Researcher: The target is a HEPN domain-containing protein from Cytophagales: MKPISELVWNRAVETLDDATANLQDERYLVAVNRSYYAVFYALTVLLYEKEHLNTKSHSGAHAKFRELYIKTGEFQKKASTWLDKVWELRQAGDYDFDEHITGEEAEQAVESARLFIKATANYFEK

The starting binder is a nanobody: QVQLQESGGGLVQAGGSLRLSCKASGITVSRVLMTWYRQAPGKERELVALILPDGTPLTVDSVKGRFTISRDNVQNTVYLEMNNLKPEDTAVYYCNAIDILAAAEYWGQGTQVTVSS

Backbone model:
Amino acid sequence: MKPISELVWNRAVETLDDATANLQDERYLVAVNRSYYAVFYALTVLLYEKEHLNTKSHSGAHAKFRELYIKTGEFQKKASTWLDKVWELRQAGDYDFDEHITGEEAEQAVESARLFIKATANYFEK
Amino acid sequence: QVQLQESGGGLVQAGGSLRLSCKASGITVSRVLMTWYRQAPGKERELVALILPDGTPLTVDSVKGRFTISRDNVQNTVYLEMNNLKPEDTAVYYCNAIDILAAAEYWGQGTQVTVSS
Repeated sequence: MKPISELVWNRAVETLDDATANLQDERYLVAVNRSYYAVFYALTVLLYEKEHLNTKSHSGAHAKFRELYIKTGEFQKKASTWLDKVWELRQAGDYDFDEHITGEEAEQAVESARLFIKATANYFEK
Repeated sequence: QVQLQESGGGLVQAGGSLRLSCKASGITVSRVLMTWYRQAPGKERELVALILPDGTPLTVDSVKGRFTISRDNVQNTVYLEMNNLKPEDTAVYYCNAIDILAAAEYWGQGTQVTVSS
């Protein structure tokens, strides 16, 4: 891995640990937020390592991930579902007046992030 | 039309200090990965420091304790405070942004830092 990718990857793992700890403390909004950033950082590493970032792209990070890692068979199709769940729950928890994140929803976010981080770790061990 | 505009470089004696600035437009610095790189003559460009969207600063070991990256979200500006400068810190310093949601990367023009012995 490139030096920047190693730093960001280590932060992704640490952020997942933070998400888990907040879920255990029943801080559901924070757990969802930390799950989002853990996945965001892992996704950053995946996209940066393939050097497909450019200023002319019309597709976002999820589309690029599907193109580079799902269509190629390097990740299972369900990895896209984990991304979508974390993004969805982060948007539901955005802004101060949305405090209705349930313990079950926070658990889903943390588990989706854990699965994505695990799949990413396995990808880089090959 | 994203632009990254670096400033604050110059000539300084060893042991001295400088603060580099990177003013961004067309992106929001708290939503992207902001990074400082440097390139000395005849060498590969190397990572110096980055600040993550959540505000976490990360620094490479070679400058740890001497360089500090920080961010001002109101002015949409990233800083690199460089202390106890050494001749080996002489390089062109580049500001970089990775906007992962847009799948895009941007570079500034660079600013020269020269540390005399």

How does it sit?

Modeller: With each chain numbered sequentially, its CDR2 lies against target Leu7, Arg11, Arg34, Tyr37, Phe40 and Tyr41. CDR3 covers a largely hydrophobic patch including target Phe40, Thr44, Tyr48, Leu53 and Trp87, while the framework meets target Pro3, Ile4 and Tyr48. All structures and binding effects here are computed, not measured. Each design is compared with the reference, the best so far.

Researcher: Binder Leu58 in CDR2 rests on target Leu7. Does threonine in its place favour binding or disfavour it?

Modeller: Neither, the prediction suggests. Threonine still meets Leu7, so a smaller side chain seems sufficient. The reference stays.

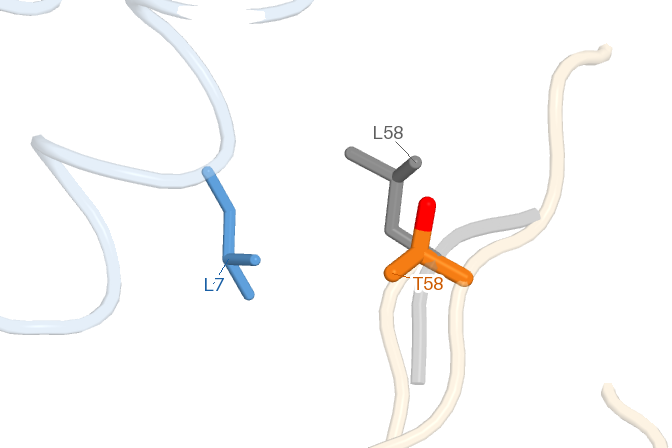
Threonine in place of Leu58 beside target Leu7, with the old side chain gray, the new orange and target residues blue. Only one of the repeated predictions is pictured each time, with dashes for its possible hydrogen bonds; the discussion ignores those that don't recur across predictions.

Researcher: Binder Arg31 in CDR1 grazes target Phe40. Is the binder improved by lysine in its place?

Modeller: It appears not; predicted binding hardly changes. Lysine keeps the charge and makes no lasting contact.

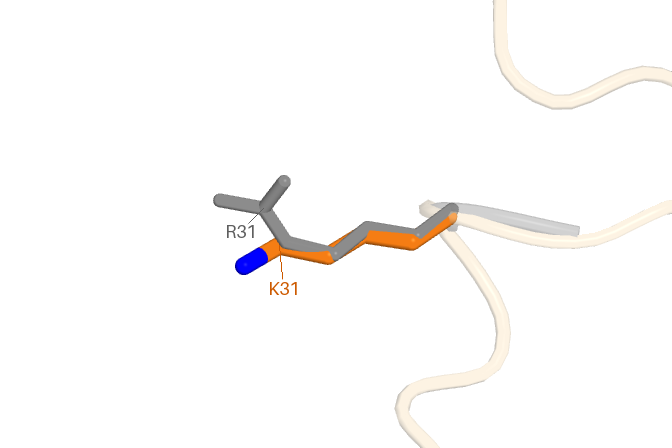
Lysine in place of Arg31, with no target residue near enough to draw.

Researcher: Binder Leu50 in CDR2 brushes target Ile4, Leu7 and Val8. Does tyrosine in its place strengthen binding?

Modeller: No, predicted binding gets weaker. Tyrosine presses against Ile4 and Leu7, but binder Leu47 loses target Pro3. The larger ring may crowd this edge.

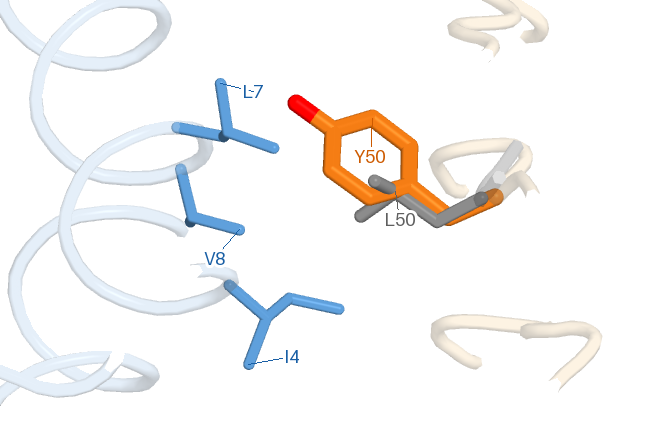
Tyrosine in place of Leu50, beside target Ile4, Leu7 and Val8.

Researcher: Binder Leu33 in CDR1 skims target Ile4, Val8 and Thr44. In CDR3, Ile98 meets target Tyr48 and Leu53, and Ile100 meets target Phe40, Thr44 and Leu47. What's the effect of isoleucine in place of Leu33, leucine in place of Ile98 and valine in place of Ile100?

Modeller: Positive, as predicted, and this becomes the reference. Ile33 only skims Thr44, Leu98 keeps both partners, and Val100 drops Leu47. The hydrophobic shapes may fit better, but no single replacement can be credited.

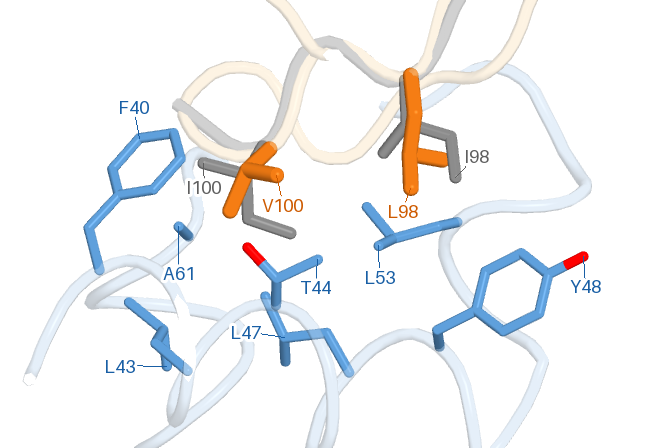
Valine in place of Ile100 and leucine in place of Ile98, near target Phe40, Thr44, Leu47, Tyr48 and Leu53.

Researcher: Binder Pro53 in CDR2 sits against target Phe40. Does glycine in its place favour binding or disfavour it?

Modeller: It strongly disfavours predicted binding. Glycine loses Phe40 and only grazes target Tyr41. Proline probably supplies both packing and loop rigidity.

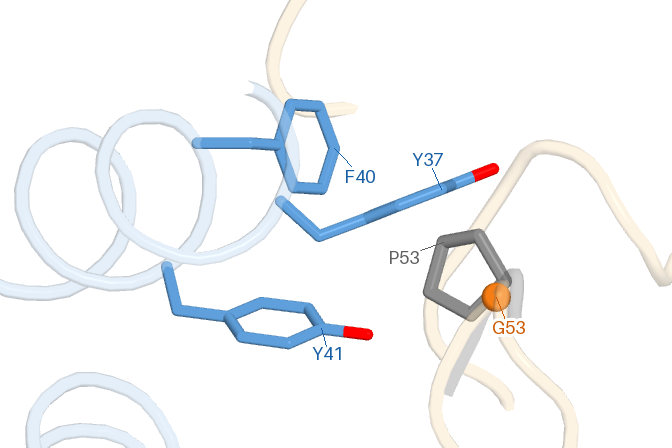
Glycine in place of Pro53, beside target Tyr37, Phe40 and Tyr41.

Researcher: Binder Asp99 in CDR3 has no stable target contact. Is the binder improved by asparagine in its place?

Modeller: It appears not; modelled binding worsens greatly. Asparagine also lacks a target partner. Binder Leu98 loses target Tyr48, though binder Thr56 gains a hydrogen bond to target Arg11. Aspartate may help shape CDR3.

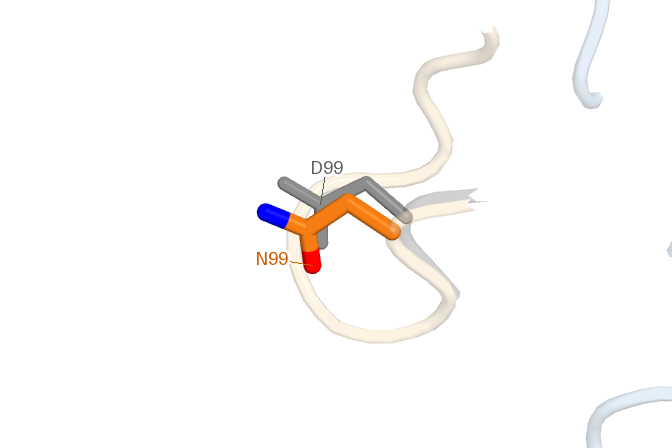
Asparagine in place of Asp99, with no target residue near enough to draw.

Researcher: In CDR3, Leu101 contacts target Phe40 and Trp87, with a backbone hydrogen bond to target Ala61. Binder Ala102 and Ala103 brush the target loop around Ser57. Does binding strengthen with glycine in place of Leu101, leucine in place of Ala102 and serine in place of Ala103?

Modeller: No, it is predicted to weaken. Gly101 loses the aromatic contacts and the hydrogen bond, while the other two still touch lightly. Losing leucine is a plausible cause, though not isolated here.

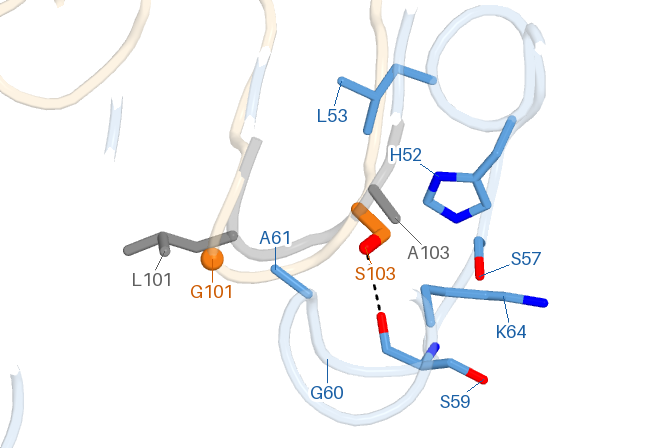
Serine in place of Ala103 and glycine in place of Leu101, near target Leu53, Ser57, Gly60, Ala61 and Lys64.

Researcher: What's the effect of phenylalanine in place of binder Pro53, which lies against target Phe40?

Modeller: Strongly negative, by prediction. The ring reaches target Tyr37, Phe40 and Tyr41, so extra contact apparently cannot replace proline's backbone constraint.

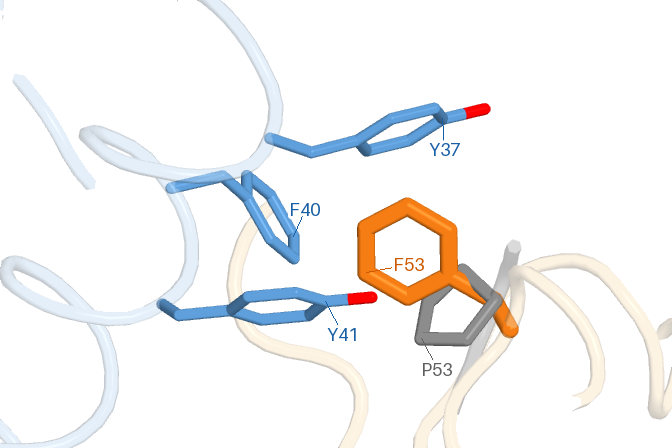
Phenylalanine in place of Pro53, beside target Tyr37, Phe40 and Tyr41.

Researcher: Binder Glu105 in CDR3 leans on target Leu53. Does arginine in its place favour binding or disfavour it?

Modeller: It disfavours modelled binding. Arginine contacts target Tyr48 and Leu53, hydrogen bonding to the first and, backbone to backbone, to the second. These gains don't explain the result.

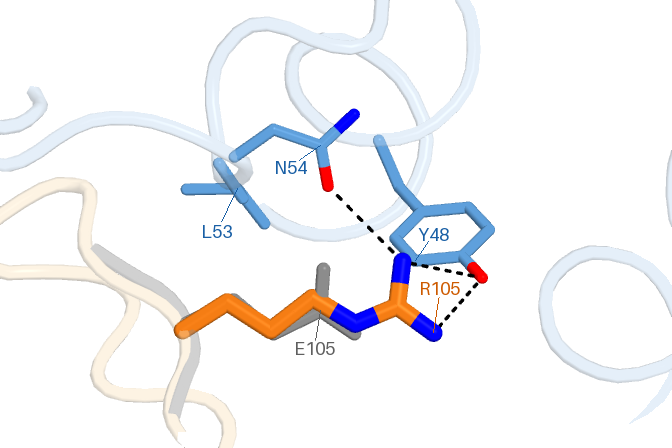
Arginine in place of Glu105, beside target Tyr48, Leu53 and Asn54.

Researcher: Is the binder improved by aspartate in place of its Pro53, the neighbour of target Phe40?

Modeller: It appears not; predicted binding worsens. Aspartate keeps Phe40, but binder Leu98 loses target Tyr48. Rigidity may again matter, and a charge probably suits this aromatic surface poorly.

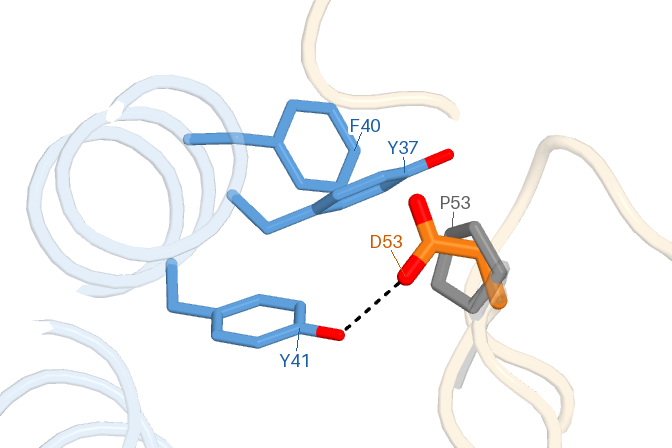
Aspartate in place of Pro53, beside target Tyr37, Phe40 and Tyr41.

Researcher: Binder Thr56 in CDR2 touches target Arg11. Does tyrosine in its place strengthen binding?

Modeller: Yes, predicted binding strengthens, and this becomes the reference. Tyrosine lies against Arg11, which loses its salt bridge to binder Asp54. An aromatic face suits arginine's flat charged group, perhaps outweighing that loss.

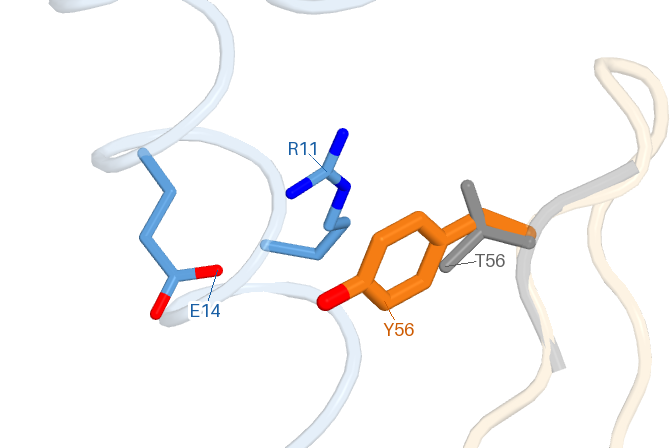
Tyrosine in place of Thr56, beside target Arg11 and Glu14.

Researcher: Binder Ala103 lightly touches target His52, Leu53, Asn54, Ser59 and Lys64. What's the effect of valine in its place?

Modeller: Positive in the prediction, so the reference takes it. Valine nestles against target Leu53, Ser57, Gly60, Ala61 and Lys64, probably filling space alanine leaves open, although binder Leu50 loses target Ile4.

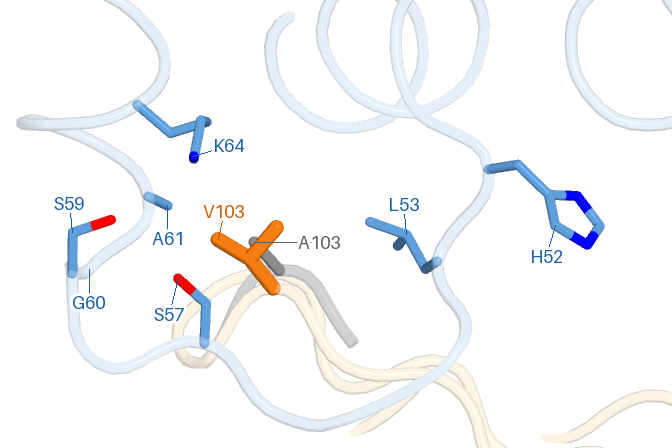
Valine in place of Ala103, near target Leu53, Ser57, Gly60, Ala61 and Lys64.

Researcher: Binder Asp54 in CDR2 forms a salt bridge with target Arg34, touches target Tyr37 and hydrogen bonds to target Tyr41. Does serine in its place favour binding or disfavour it?

Modeller: It sharply disfavours computed binding. Serine keeps both tyrosine interactions but loses the salt bridge, suggesting the charge is what counts.

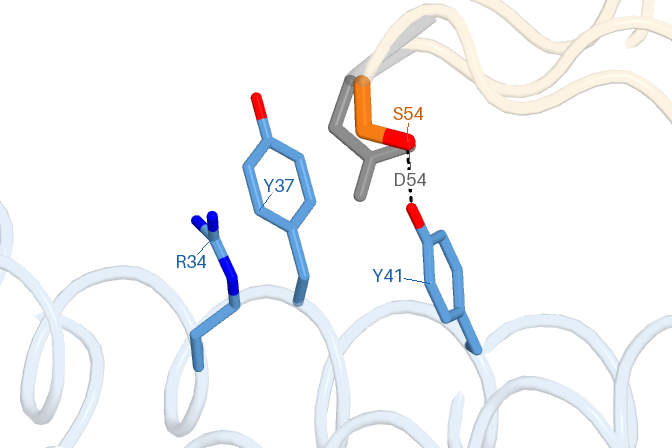
Serine in place of Asp54, beside target Arg34, Tyr37 and Tyr41.

Researcher: Binder Arg31 now has no lasting target contact. Is the binder improved by aspartate in its place?

Modeller: It appears not; predicted binding is much the same. Aspartate finds no partner either, which may be why reversing the charge is tolerated.

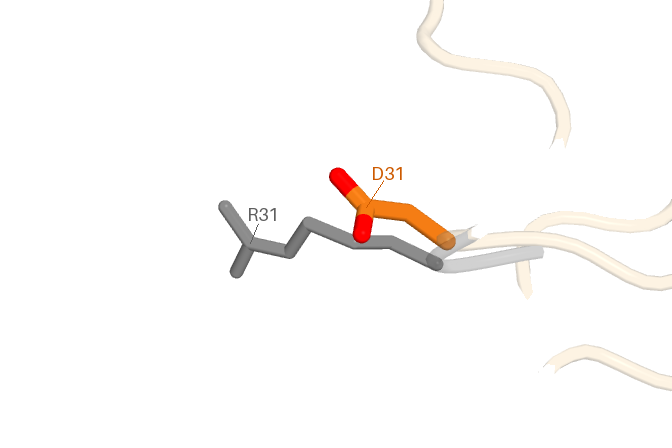
Aspartate in place of Arg31, with no target residue near enough to draw.

Researcher: Binder Ala102 grazes target Ser57 and Ser59. Does aspartate in its place strengthen binding?

Modeller: No, modelled binding stays about the same, and the reference stands. Aspartate only brushes Ser57, so this position seems peripheral.

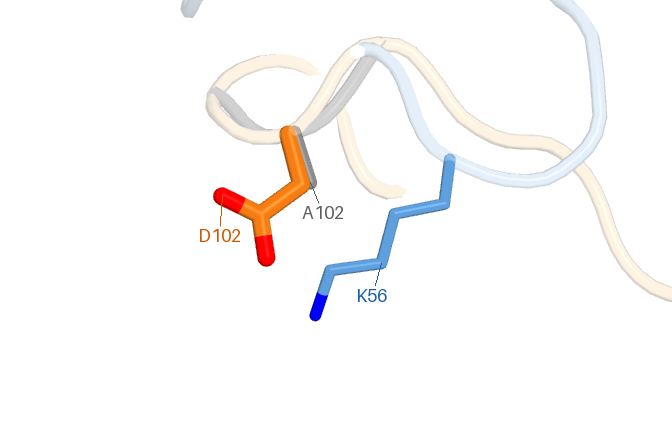
Aspartate in place of Ala102, near target Lys56.

Researcher: Binder Ile33 now rests on target Thr44, binder Leu52 on target Arg11 and Tyr41, and binder Asp54 engages target Arg34, Tyr37 and Tyr41. What's the effect of threonine in place of Ile33, isoleucine in place of Leu52 and methionine in place of Asp54?

Modeller: Strongly negative, as computed. The binder cannot be placed reliably, so its new contacts are unknown. Losing the charge at 54 may contribute, as with serine, but the replacements aren't separated.

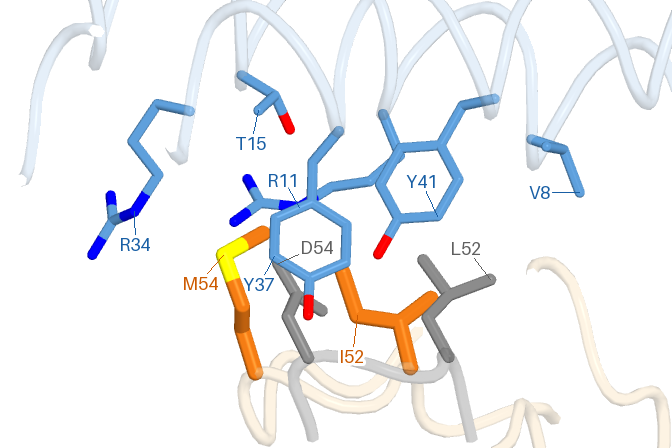
Methionine in place of Asp54 and isoleucine in place of Leu52, near target Arg11, Arg34, Tyr37 and Tyr41.

Researcher: Binder Leu101 meets target Phe40 and Trp87 and bonds to target Ala61's backbone. Does valine in its place favour binding or disfavour it?

Modeller: It disfavours predicted binding. Valine keeps the hydrogen bond but loses both aromatic partners, probably because it is too short.

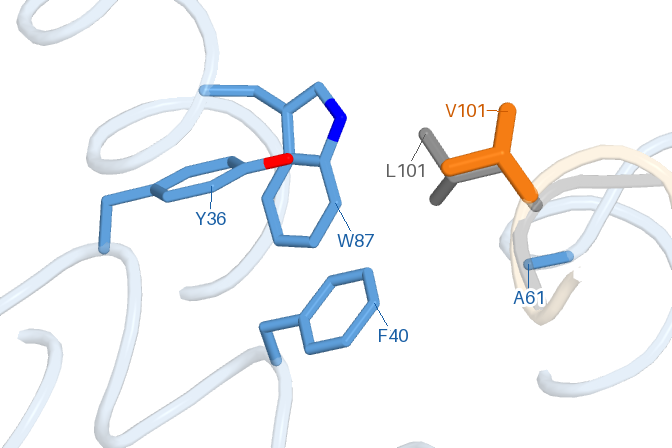
Valine in place of Leu101, beside target Tyr36, Phe40, Ala61 and Trp87.

Researcher: Starting from those same leucine contacts, is the binder improved by phenylalanine in place of Leu101?

Modeller: It appears not; computed binding worsens. The ring reaches target Phe40 and Trp87, but the backbone hydrogen bond goes, and binder Val103 loses target Ala61. The bulk may displace the loop.

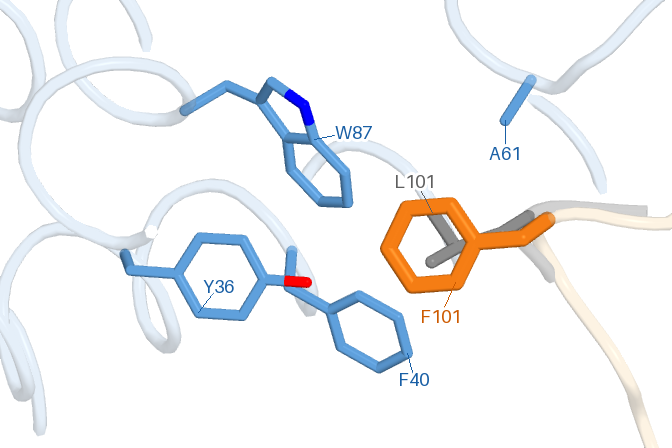
Phenylalanine in place of Leu101, beside target Tyr36, Phe40, Ala61 and Trp87.

Researcher: Which design is best overall?

Modeller: The one carrying Ile33, Tyr56, Leu98, Val100 and Val103: QVQLQESGGGLVQAGGSLRLSCKASGITVSRVIMTWYRQAPGKERELVALILPDGYPLTVDSVKGRFTISRDNVQNTVYLEMNNLKPEDTAVYYCNALDVLAVAEYWGQGTQVTVSS

It is predicted to bind far better than the start, with a confidently modelled interface.

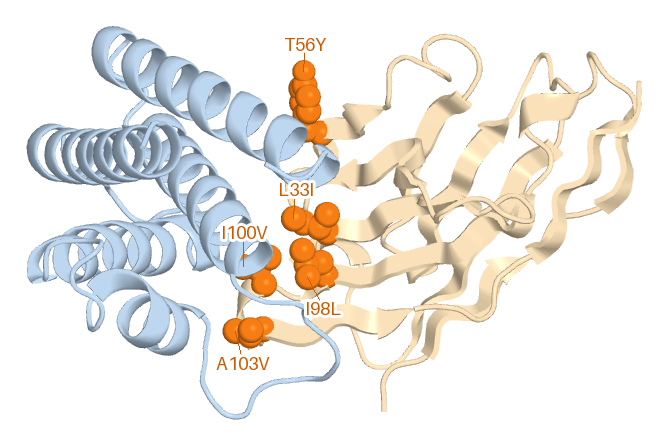
The final complex, target pale blue and binder pale orange, with side chains that differ from the start as orange spheres.

Researcher: What does this target want from a binder?

Modeller: In CDR2, the predictions favour proline at 53 against target Phe40, a negative charge at 54 facing target Arg34, and tyrosine at 56 on target Arg11. In CDR3, they favour leucine at 101, which reaches target Phe40 and Trp87 while keeping its backbone bond, and valine at 103 against the target loop. Binder Ile33, Leu98 and Val100 are favoured as a set, around target Thr44 and Tyr48.

Binder positions 31, 58 and 102 tolerate the replacements tried. The predictions argue against replacing binder Pro53, neutralising Asp54 or Asp99, shrinking or enlarging Leu101, and putting tyrosine at 50 or arginine at 105. Fit and loop shape seem to matter more than simply adding contacts.